# Shaping an antibody Fv against a UPF0033 domain

The target is a UPF0033 domain-containing protein from Actinomycetota.

Target sequence: MTGPETLDCRGQRCPLPVIALARRLPELPVGAVLRVLADDPAAAVDIPAWCRMRGQEYVGAVTDGYDVRRLT

Starting Fv: VH: QVQLQQSGPRLVRPSQTLSLTCAISGDSIKTDLALWSWIRQSPSRGLEWLGRTFYLFRWKNDYAVSVKSRITVNPDTSRNQFTLQLNSVTPEDTALYYCARTYYSESGTDPYDSEYWGQGTLVTVSS VL: QSALTQPASVSGSPGQSITISCTGTSSDLSSSSLINWYQQHPDKAPKVLLYEDSKRASGVSSRFSGSKSGNTASLTISGLQAEDQADYHCSSIVGKTSGVFGGGTKLTVL

Predicted starting complex, target first:
């Protein structure tokens, strides 16, 4: 495994990428990074906002997506 | 148990505004990540999604391209309901209108099972 | 007219298995799409059978199964029963536009 686990939400509109993130992240160990691929422009605002609301870490934007780290 | 109860007029004249209401019981309209939608069904068009509203840190809307210029879906948190307004109707807007709610649990303890539809309202657009 | 193509009708006898297809373009139905299947009896609202391509909604018989490959999703009903006679709709809730529906398939049980 050479990179973070990837969740491909391209083609999905808000809020579906956030829903997929919210469901998958608790299945990973604390400290793990989940890469969410998304092309809806709303994801750039909504994923960081979700991280703040749920106490998770928004790591940053990457090519075609966003990295989130599980903290809790 | 979530229930959606529709109300509104069943006859609307051409060029007027079609207005329908969907009242929610058993859940809050402000539930994060719940989608509150309007769908219609006609013999010629089948099922046709019209638009939705949802709350994700603020209220957002998403409308089908075919009706985007004429549609508004508004939440009403004080009455726990949401409405459809479709302006400038024609006889082609005659259909059975449904409201629907889709909810995706964040916890993983509530399997995907939360799609509820209202009872349907047949709206006729005619002179 | 519909972005997702379904056969207009399918028939089968009690006890048989049938499959209903739902085909779209790569923008309307792809590996990243989430496909729902709905059952609709006359004069009733559609009821979700399957979501996320193959997951059964609560209370739905294991006789209903789903799959997706390429740009095609499939609903399979095994052990066909008279009460399965209904309209069946596929929907891609995550394509380029939300709420894309197939044209529907009328299933007749003979």
């Amino acid at each position: 495994m050479t990179g973070p686990e990837t969740l491909d939400c391209r083609g999905q509109r808000c809020p579906l990428p956030v829903i997929a993130l919210a469901r998958r992240l608790p299945e990973l160990p604390v400290g793990a990074v989940l890469r969410v691929l998304a092309d809806d422009p709303a994801a750039a605002v909504d994923i960081p906002a979700w991280c703040r609301m749920r106490g998770q870490e928004y790591v940053g934007a990457v090519t075609d997506g966003y990295d989130v780290r599980r903290l809790t | 148990q979530v229930q959606l109860q529709q109300s509104g007029p069943r006859l609307v004249r051409p060029s007027q505004t079609l207005s329908l209401t969907c009242a929610i019981s058993g859940d809050s309209i402000k539930t994060d990540l719940a989608l509150w939608s309007w769908i219609r069904q006609s013999p010629s068009r089948g099922l046709e999604w019209l638009g939705r509203t949802f709350y994700l840190f603020r209220w957002k809307n998403d409308y089908a391209v075919s009706v985007k210029s004429r549609i508004t879906v508004n939440p009403d948190t004080s009455r726990n309901q949401f409405t459809l307004q479709l302006n400038s109707v024609t006889p082609e807007d005659t259909a059975l209108y449904y409201c629907a709610r889709t909810y995706y649990s964040e916890s993983g303890t509530d399997p995907y099972d939360s799609e509820y539809w209202g009872q349907g309202t047949l709206v006729t657009v005619s002179s | 007219q519909s972005a997702l193509t379904q056969p207009a009708s399918v028939s089968g006898s009690p006890g048989q298995s049938i499959t209903i297809s739902c085909t779209g373009t790569s923008s309307d139905l792809s590996s990243s799409s989430l496909i729902n299947w709905y059952q609709q009896h006359p004069d009733k609202a559609p009821k979700v059978l399957l979501y996320e391509d193959s997951k059964r909604a609560s209370g739905v018989s294991s006789r209903f199964s789903g799959s997706k490959s390429g740009n095609t999703a499939s609903l399979t009903i095994s052990g066909l029963q008279a009460e399965d006679q209904a309209d069946y709709h596929c929907s891609s809730i995550v394509g380029k536009t939300s709420g894309v529906f197939g044209g529907g398939t009328k299933l007749t049980v003979l």

The site spans a target loop, Cys9 to Pro15, the preceding Asp8, and helical surfaces running from Leu16 to Arg23 and from Ala42 to Arg54. It combines nonpolar residues, including Pro15, Ile19 and Trp50, with charges such as Arg23, Asp46 and Arg54.

Antibody residues are labelled heavy or light and numbered sequentially along each chain. All structures and binding effects here come from prediction, not from experiment. Each step modifies the working design, the best found so far.

## Step 1. Heavy P111E + light S32N

If heavy P111E + light S32N is made, binding is likely to be better. Light Asn32 keeps the serine's backbone hydrogen bond to target Gln12 and adds a bond to the backbone of target Arg10. Heavy position 111 makes no lasting contact in either form, while heavy Arg58 gains a salt bridge to target Asp46. Neither substitution can be credited alone, and both enter the working design.

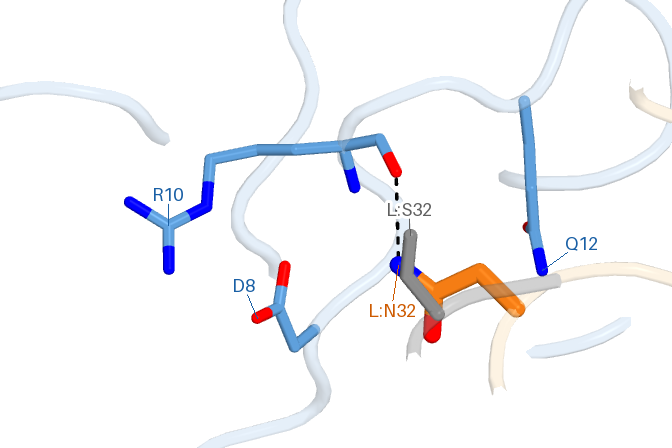
Light S32N beside target Asp8, Arg10 and Gln12, with the old side chain gray, the new one orange and target residues blue. The close-ups each come from a single predicted structure, whose polar contacts are dashed; a bond that most other predictions lack is treated as absent in the text.

## Step 2. Heavy G108A

Heavy G108A reduces predicted target engagement relative to the working design. Glycine and alanine both merely graze target Arg23, so the contacts do not explain the loss. Glycine stays.

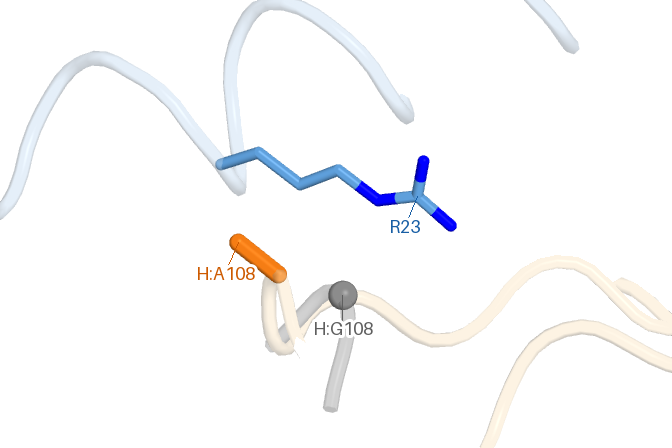
Heavy G108A beside target Arg23.

## Step 3. Heavy S107T + heavy G108V + light I93V

The heavy S107T + heavy G108V + light I93V variant is predicted to bind much more weakly. Light Val93 settles against target Leu16, which isoleucine only brushes, but both heavy positions lose their faint contact with target Arg23. The salt bridge from heavy Arg58 to target Asp46 also disappears. These losses may outweigh the new packing, and the set is dropped.

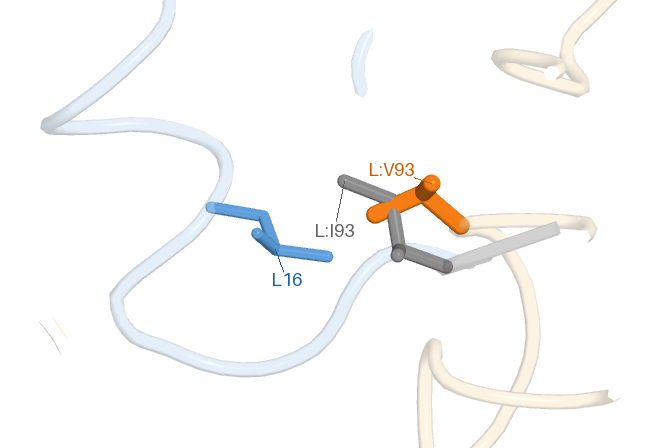
Light I93V near target Leu16, with the old binder laid onto the new pose.

## Step 4. Heavy Y104V + light N32S

With heavy Y104V + light N32S, binding is likely to be far poorer. Heavy Tyr104 lies against target Leu16 and Ile19, whereas the smaller valine holds no contact. Light Ser32 preserves the hydrogen bonds to target Arg10 and Gln12, making the missing ring the likelier cause. Neither substitution is kept.

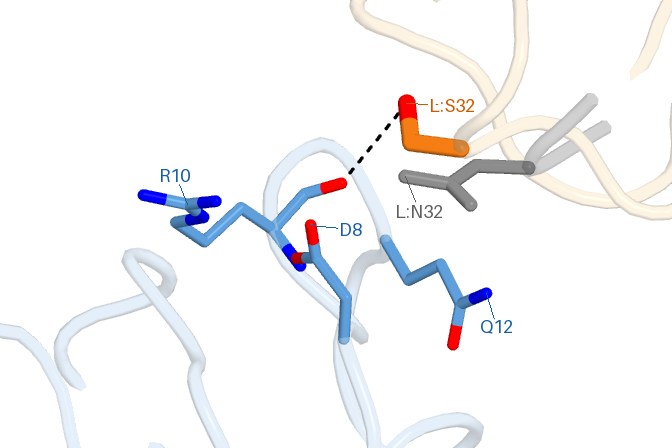
Light N32S beside target Asp8, Arg10 and Gln12.

## Step 5. Heavy G108M

The modelled effect of heavy G108M is a sharp fall in engagement. Methionine, like glycine, only skims target Arg23. The pose shifts, separating heavy Leu33 and Leu56 from target Pro15, and heavy Arg58 from target Asp46. Bulk that brings no new interaction appears costly here, and the substitution is discarded.

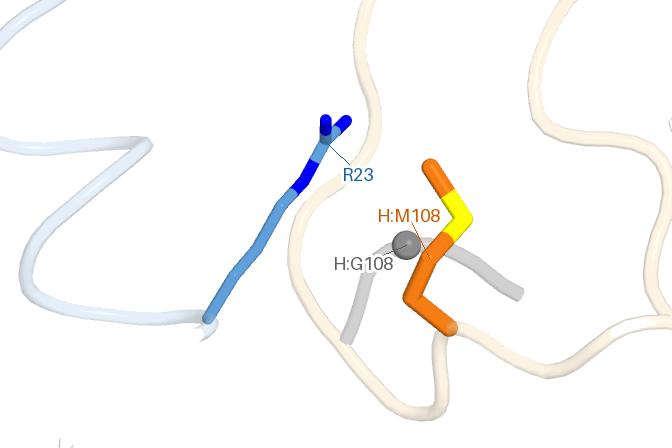
Heavy G108M beside target Arg23.

## Step 6. Heavy D113T + heavy E115H + light S31D

Taken together, heavy D113T + heavy E115H + light S31D gives much weaker predicted binding. None of these positions contacts the target consistently, before or after. The effect is presumably indirect: among other rearrangements, heavy Tyr104 leaves target Ile19 and heavy Arg58 loses its salt bridge. The working design is unchanged.

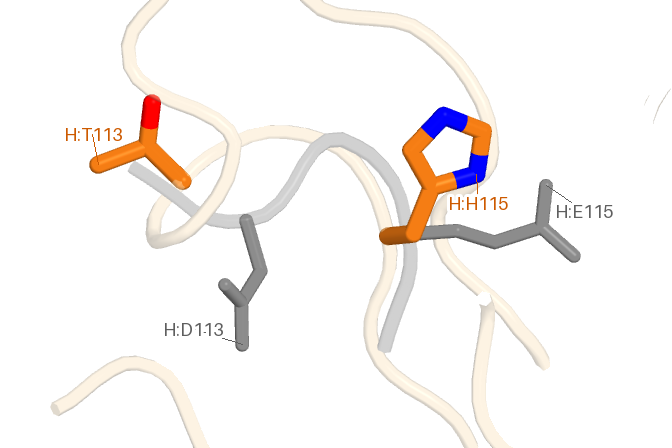
Heavy D113T + E115H, with the old binder laid onto the new pose and no target residue near enough to draw.

## Step 7. Heavy F54E + F57N

If heavy F54E + F57N is made, binding is expected to be far poorer. Heavy Phe54 rests on target Cys14 and Pro15, and heavy Phe57 covers target Asp46, Ala49, Trp50 and Met53. The variant cannot be placed reliably, so its contacts are unknown. Polar replacements probably suit this largely nonpolar surface badly, and both rings stay.

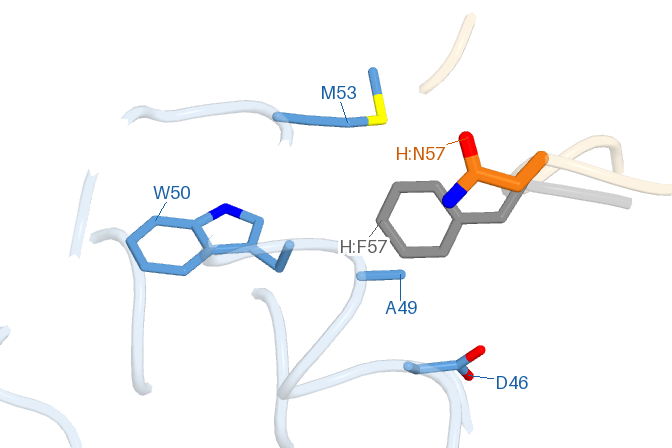
Heavy F57N laid onto the earlier pose, beside target Asp46, Ala49, Trp50 and Met53.

## Step 8. Heavy L33F

Heavy L33F greatly improves computed engagement relative to the working design. Leucine touches target Pro15 and Ile19, while phenylalanine lies against target Val18 and Ile19. The broader ring plausibly fills this hydrophobic patch more completely. Made alone, the substitution earns the credit and is carried forward.

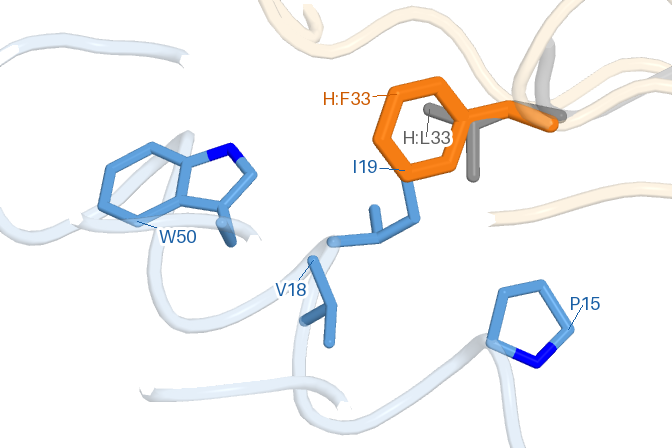
Heavy L33F among target Pro15, Val18, Ile19 and Trp50.

## Step 9. Heavy E106D

The heavy E106D variant is predicted to bind more weakly. Glutamate touches target Ala22, hydrogen bonds to Trp50 and forms a salt bridge with Arg54. Aspartate, one methylene shorter, retains only the salt bridge. Reach therefore seems to matter even when charge is conserved, and glutamate stays.

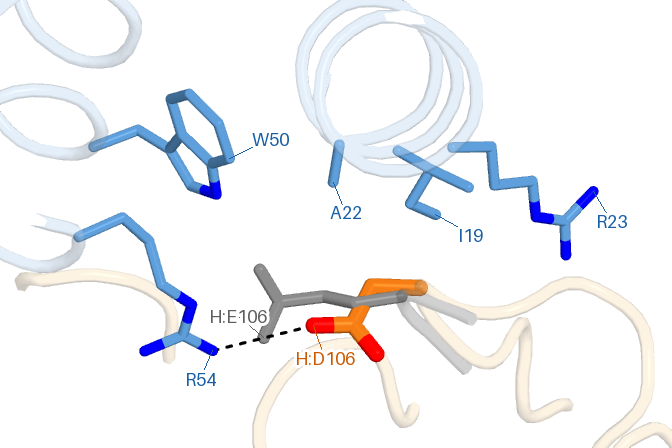
Heavy E106D among target Ile19, Ala22, Arg23, Trp50 and Arg54.

## Step 10. Heavy F54K + heavy E106Q + light G95H

With heavy F54K + heavy E106Q + light G95H, binding is likely to be much poorer. The set removes the ring on target Cys14 and Pro15, neutralizes the partner of target Arg54, and enlarges a glycine whose backbone bonds to target Gly11. No dependable pose emerges, so the loss cannot be apportioned. All three are dropped.

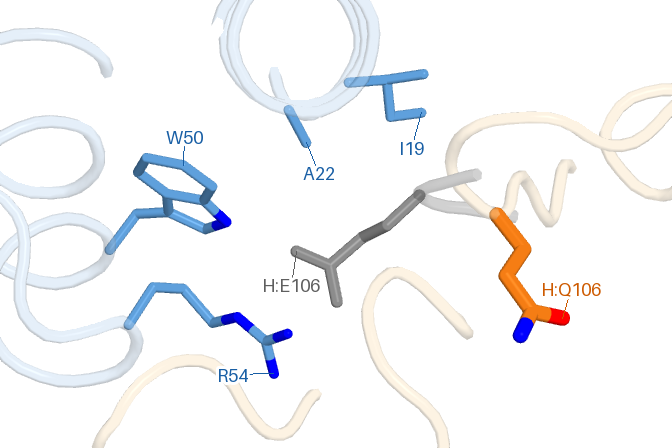
Heavy E106Q with target Ile19, Ala22, Trp50 and Arg54.

## Step 11. Heavy F57G + heavy R58K + light E52D

Heavy F57G + heavy R58K + light E52D strongly reduces predicted engagement. Heavy Gly57 retains only a trace of the ring's contacts, at target Met53. Heavy Lys58 loses the arginine's hold on target Val45 and Asp46, and the shorter light Asp52 gives up the salt bridge to target Arg23. The pose also shifts. Any of these losses could contribute, and the set is rejected.

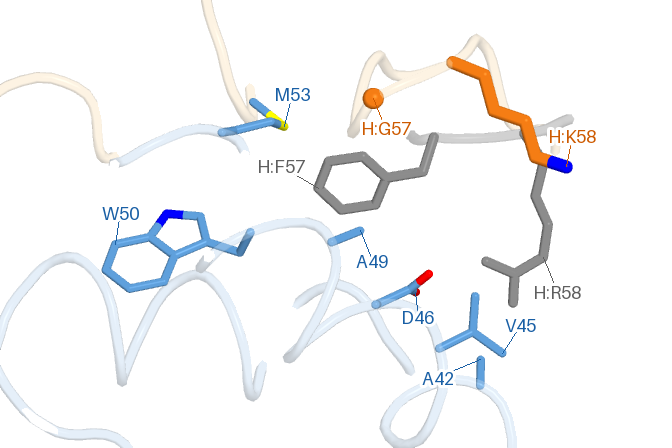
Heavy F57G + R58K facing target Ala42, Val45, Asp46, Ala49, Trp50 and Met53.

## Step 12. Light G95S

The light G95S variant is expected to bind about as well as the working design. Both residues make the same backbone-to-backbone hydrogen bond with target Gly11. Such a bond needs no particular side chain, which may explain the tolerance. Glycine is retained.

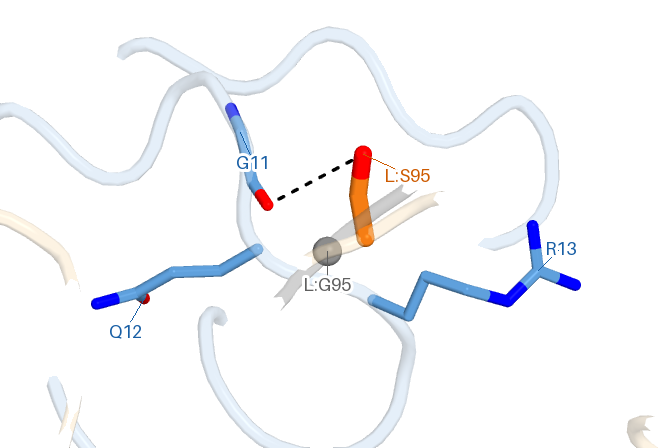
Light G95S beside target Gly11, Gln12 and Arg13.

## Step 13. Heavy G108E + light L34F + light I93E

If heavy G108E + light L34F + light I93E is made, binding is likely to be better. Heavy Glu108 lies along target Arg23 and forms a salt bridge where glycine scarcely reaches. Light Phe34 maintains the leucine's packing against target Leu16, and light position 93 still only brushes that residue. Heavy Phe33 also gains target Pro15.

Charge pairing could explain why glutamate fits where alanine and methionine do not, although its contribution is not isolated. All three substitutions join the working design.

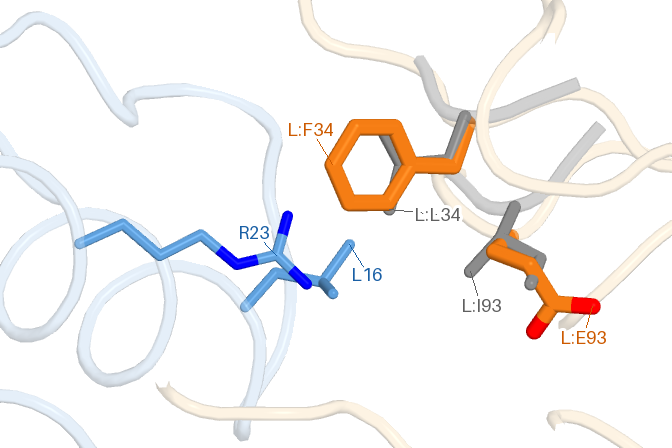
Light L34F + I93E with target Leu16 and Arg23.

## Step 14. Heavy R58M + light T97D

Heavy R58M + light T97D leaves modelled engagement comparable to the working design. By now heavy Arg58 only skirts target Ala42, Val45 and Asp46, so it may have little to lose; methionine grazes Val45 alone. Light Asp97 gives up the threonine's backbone hydrogen bond to target Arg13 without evident net cost. Neither is adopted.

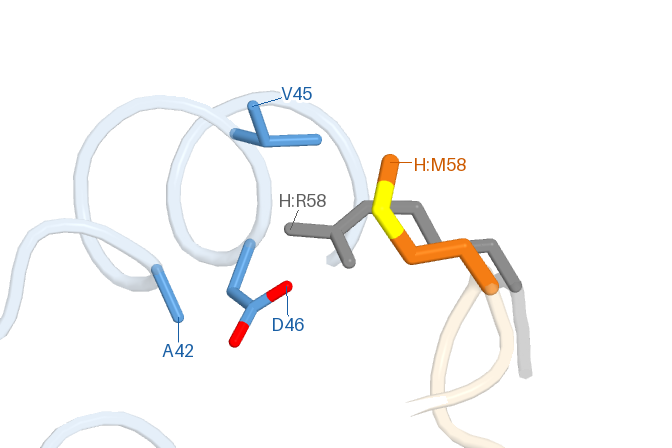
Heavy R58M near target Ala42, Val45 and Asp46.

## Step 15. Heavy F57V + S107Y

All told, the heavy F57V + S107Y variant is predicted to bind far more weakly. Heavy Val57 keeps target Ala49 but loses Asp46, Trp50 and Met53, while heavy Tyr107 loses the serine's slight contact with target Arg23. Hydrophobicity without the ring's breadth seems insufficient at heavy position 57, though the tyrosine may share responsibility. Both are discarded.

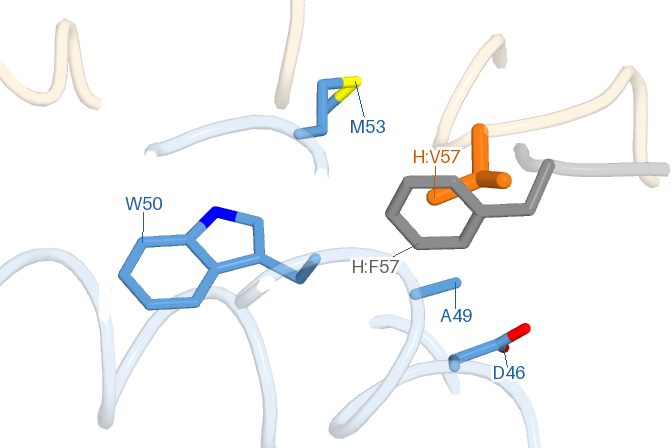
Heavy F57V facing target Asp46, Ala49, Trp50 and Met53.

## Step 16. Heavy S105Y

If heavy S105Y is made, binding is expected to be much poorer. Tyrosine trades the serine's backbone hydrogen bond to target Arg23 for packing against target Ile19 and Arg23. Despite some gains elsewhere, heavy Tyr104 loses target Leu16 and Ile19, and heavy Glu106 loses target Ala22. The new ring apparently displaces its neighbors, so serine stays.

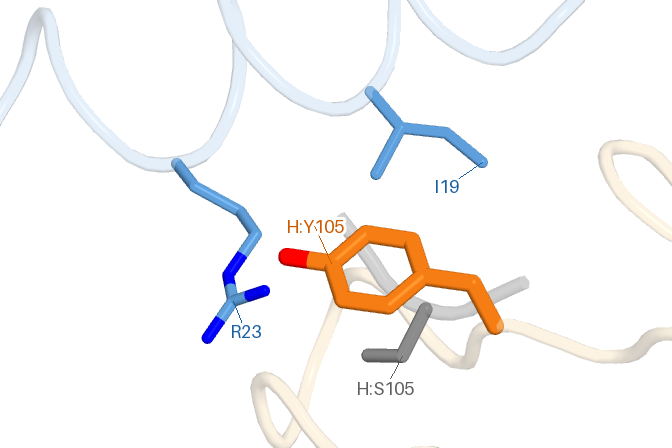
Heavy S105Y beside target Ile19 and Arg23.

## The resulting design and what the target wants

The best design is that of step 13, with far stronger predicted binding than the start and a confidently modelled interface. It carries heavy L33F + G108E + P111E and light S32N + L34F + I93E.

Final Fv: VH: QVQLQQSGPRLVRPSQTLSLTCAISGDSIKTDFALWSWIRQSPSRGLEWLGRTFYLFRWKNDYAVSVKSRITVNPDTSRNQFTLQLNSVTPEDTALYYCARTYYSESETDEYDSEYWGQGTLVTVSS VL: QSALTQPASVSGSPGQSITISCTGTSSDLSSNSFINWYQQHPDKAPKVLLYEDSKRASGVSSRFSGSKSGNTASLTISGLQAEDQADYHCSSEVGKTSGVFGGGTKLTVL

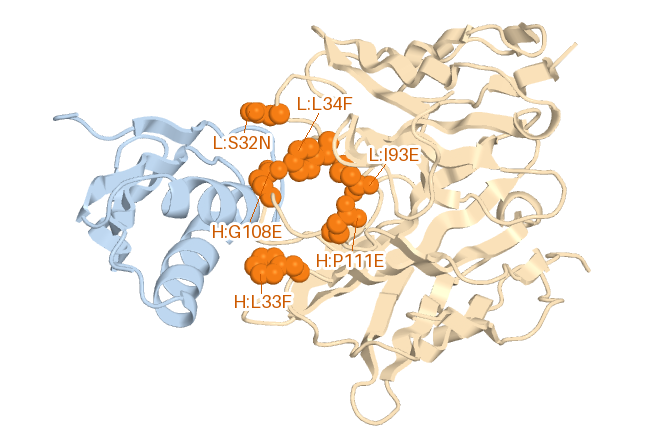
The final complex, with the target pale blue, the binder pale orange and side chains that differ from the start as orange spheres.

The predictions favor aromatic side chains at heavy positions 33, 54, 57 and 104, covering the nonpolar surface around target Pro15, Ile19 and Trp50. Only heavy Phe33 is supported by a substitution made alone. Around this core they favor acids long enough to reach the target's arginines: heavy Glu106 for Arg54, and heavy Glu108 and light Glu52 for Arg23. Light Asn32 adds hydrogen bonds to the target backbone, and heavy Lys60 pairs with target Asp46.

The predictions disfavor replacing the core rings with small or polar residues, shortening heavy Glu106, putting a bulky ring at heavy position 105, or adding nonpolar side chains at heavy position 108.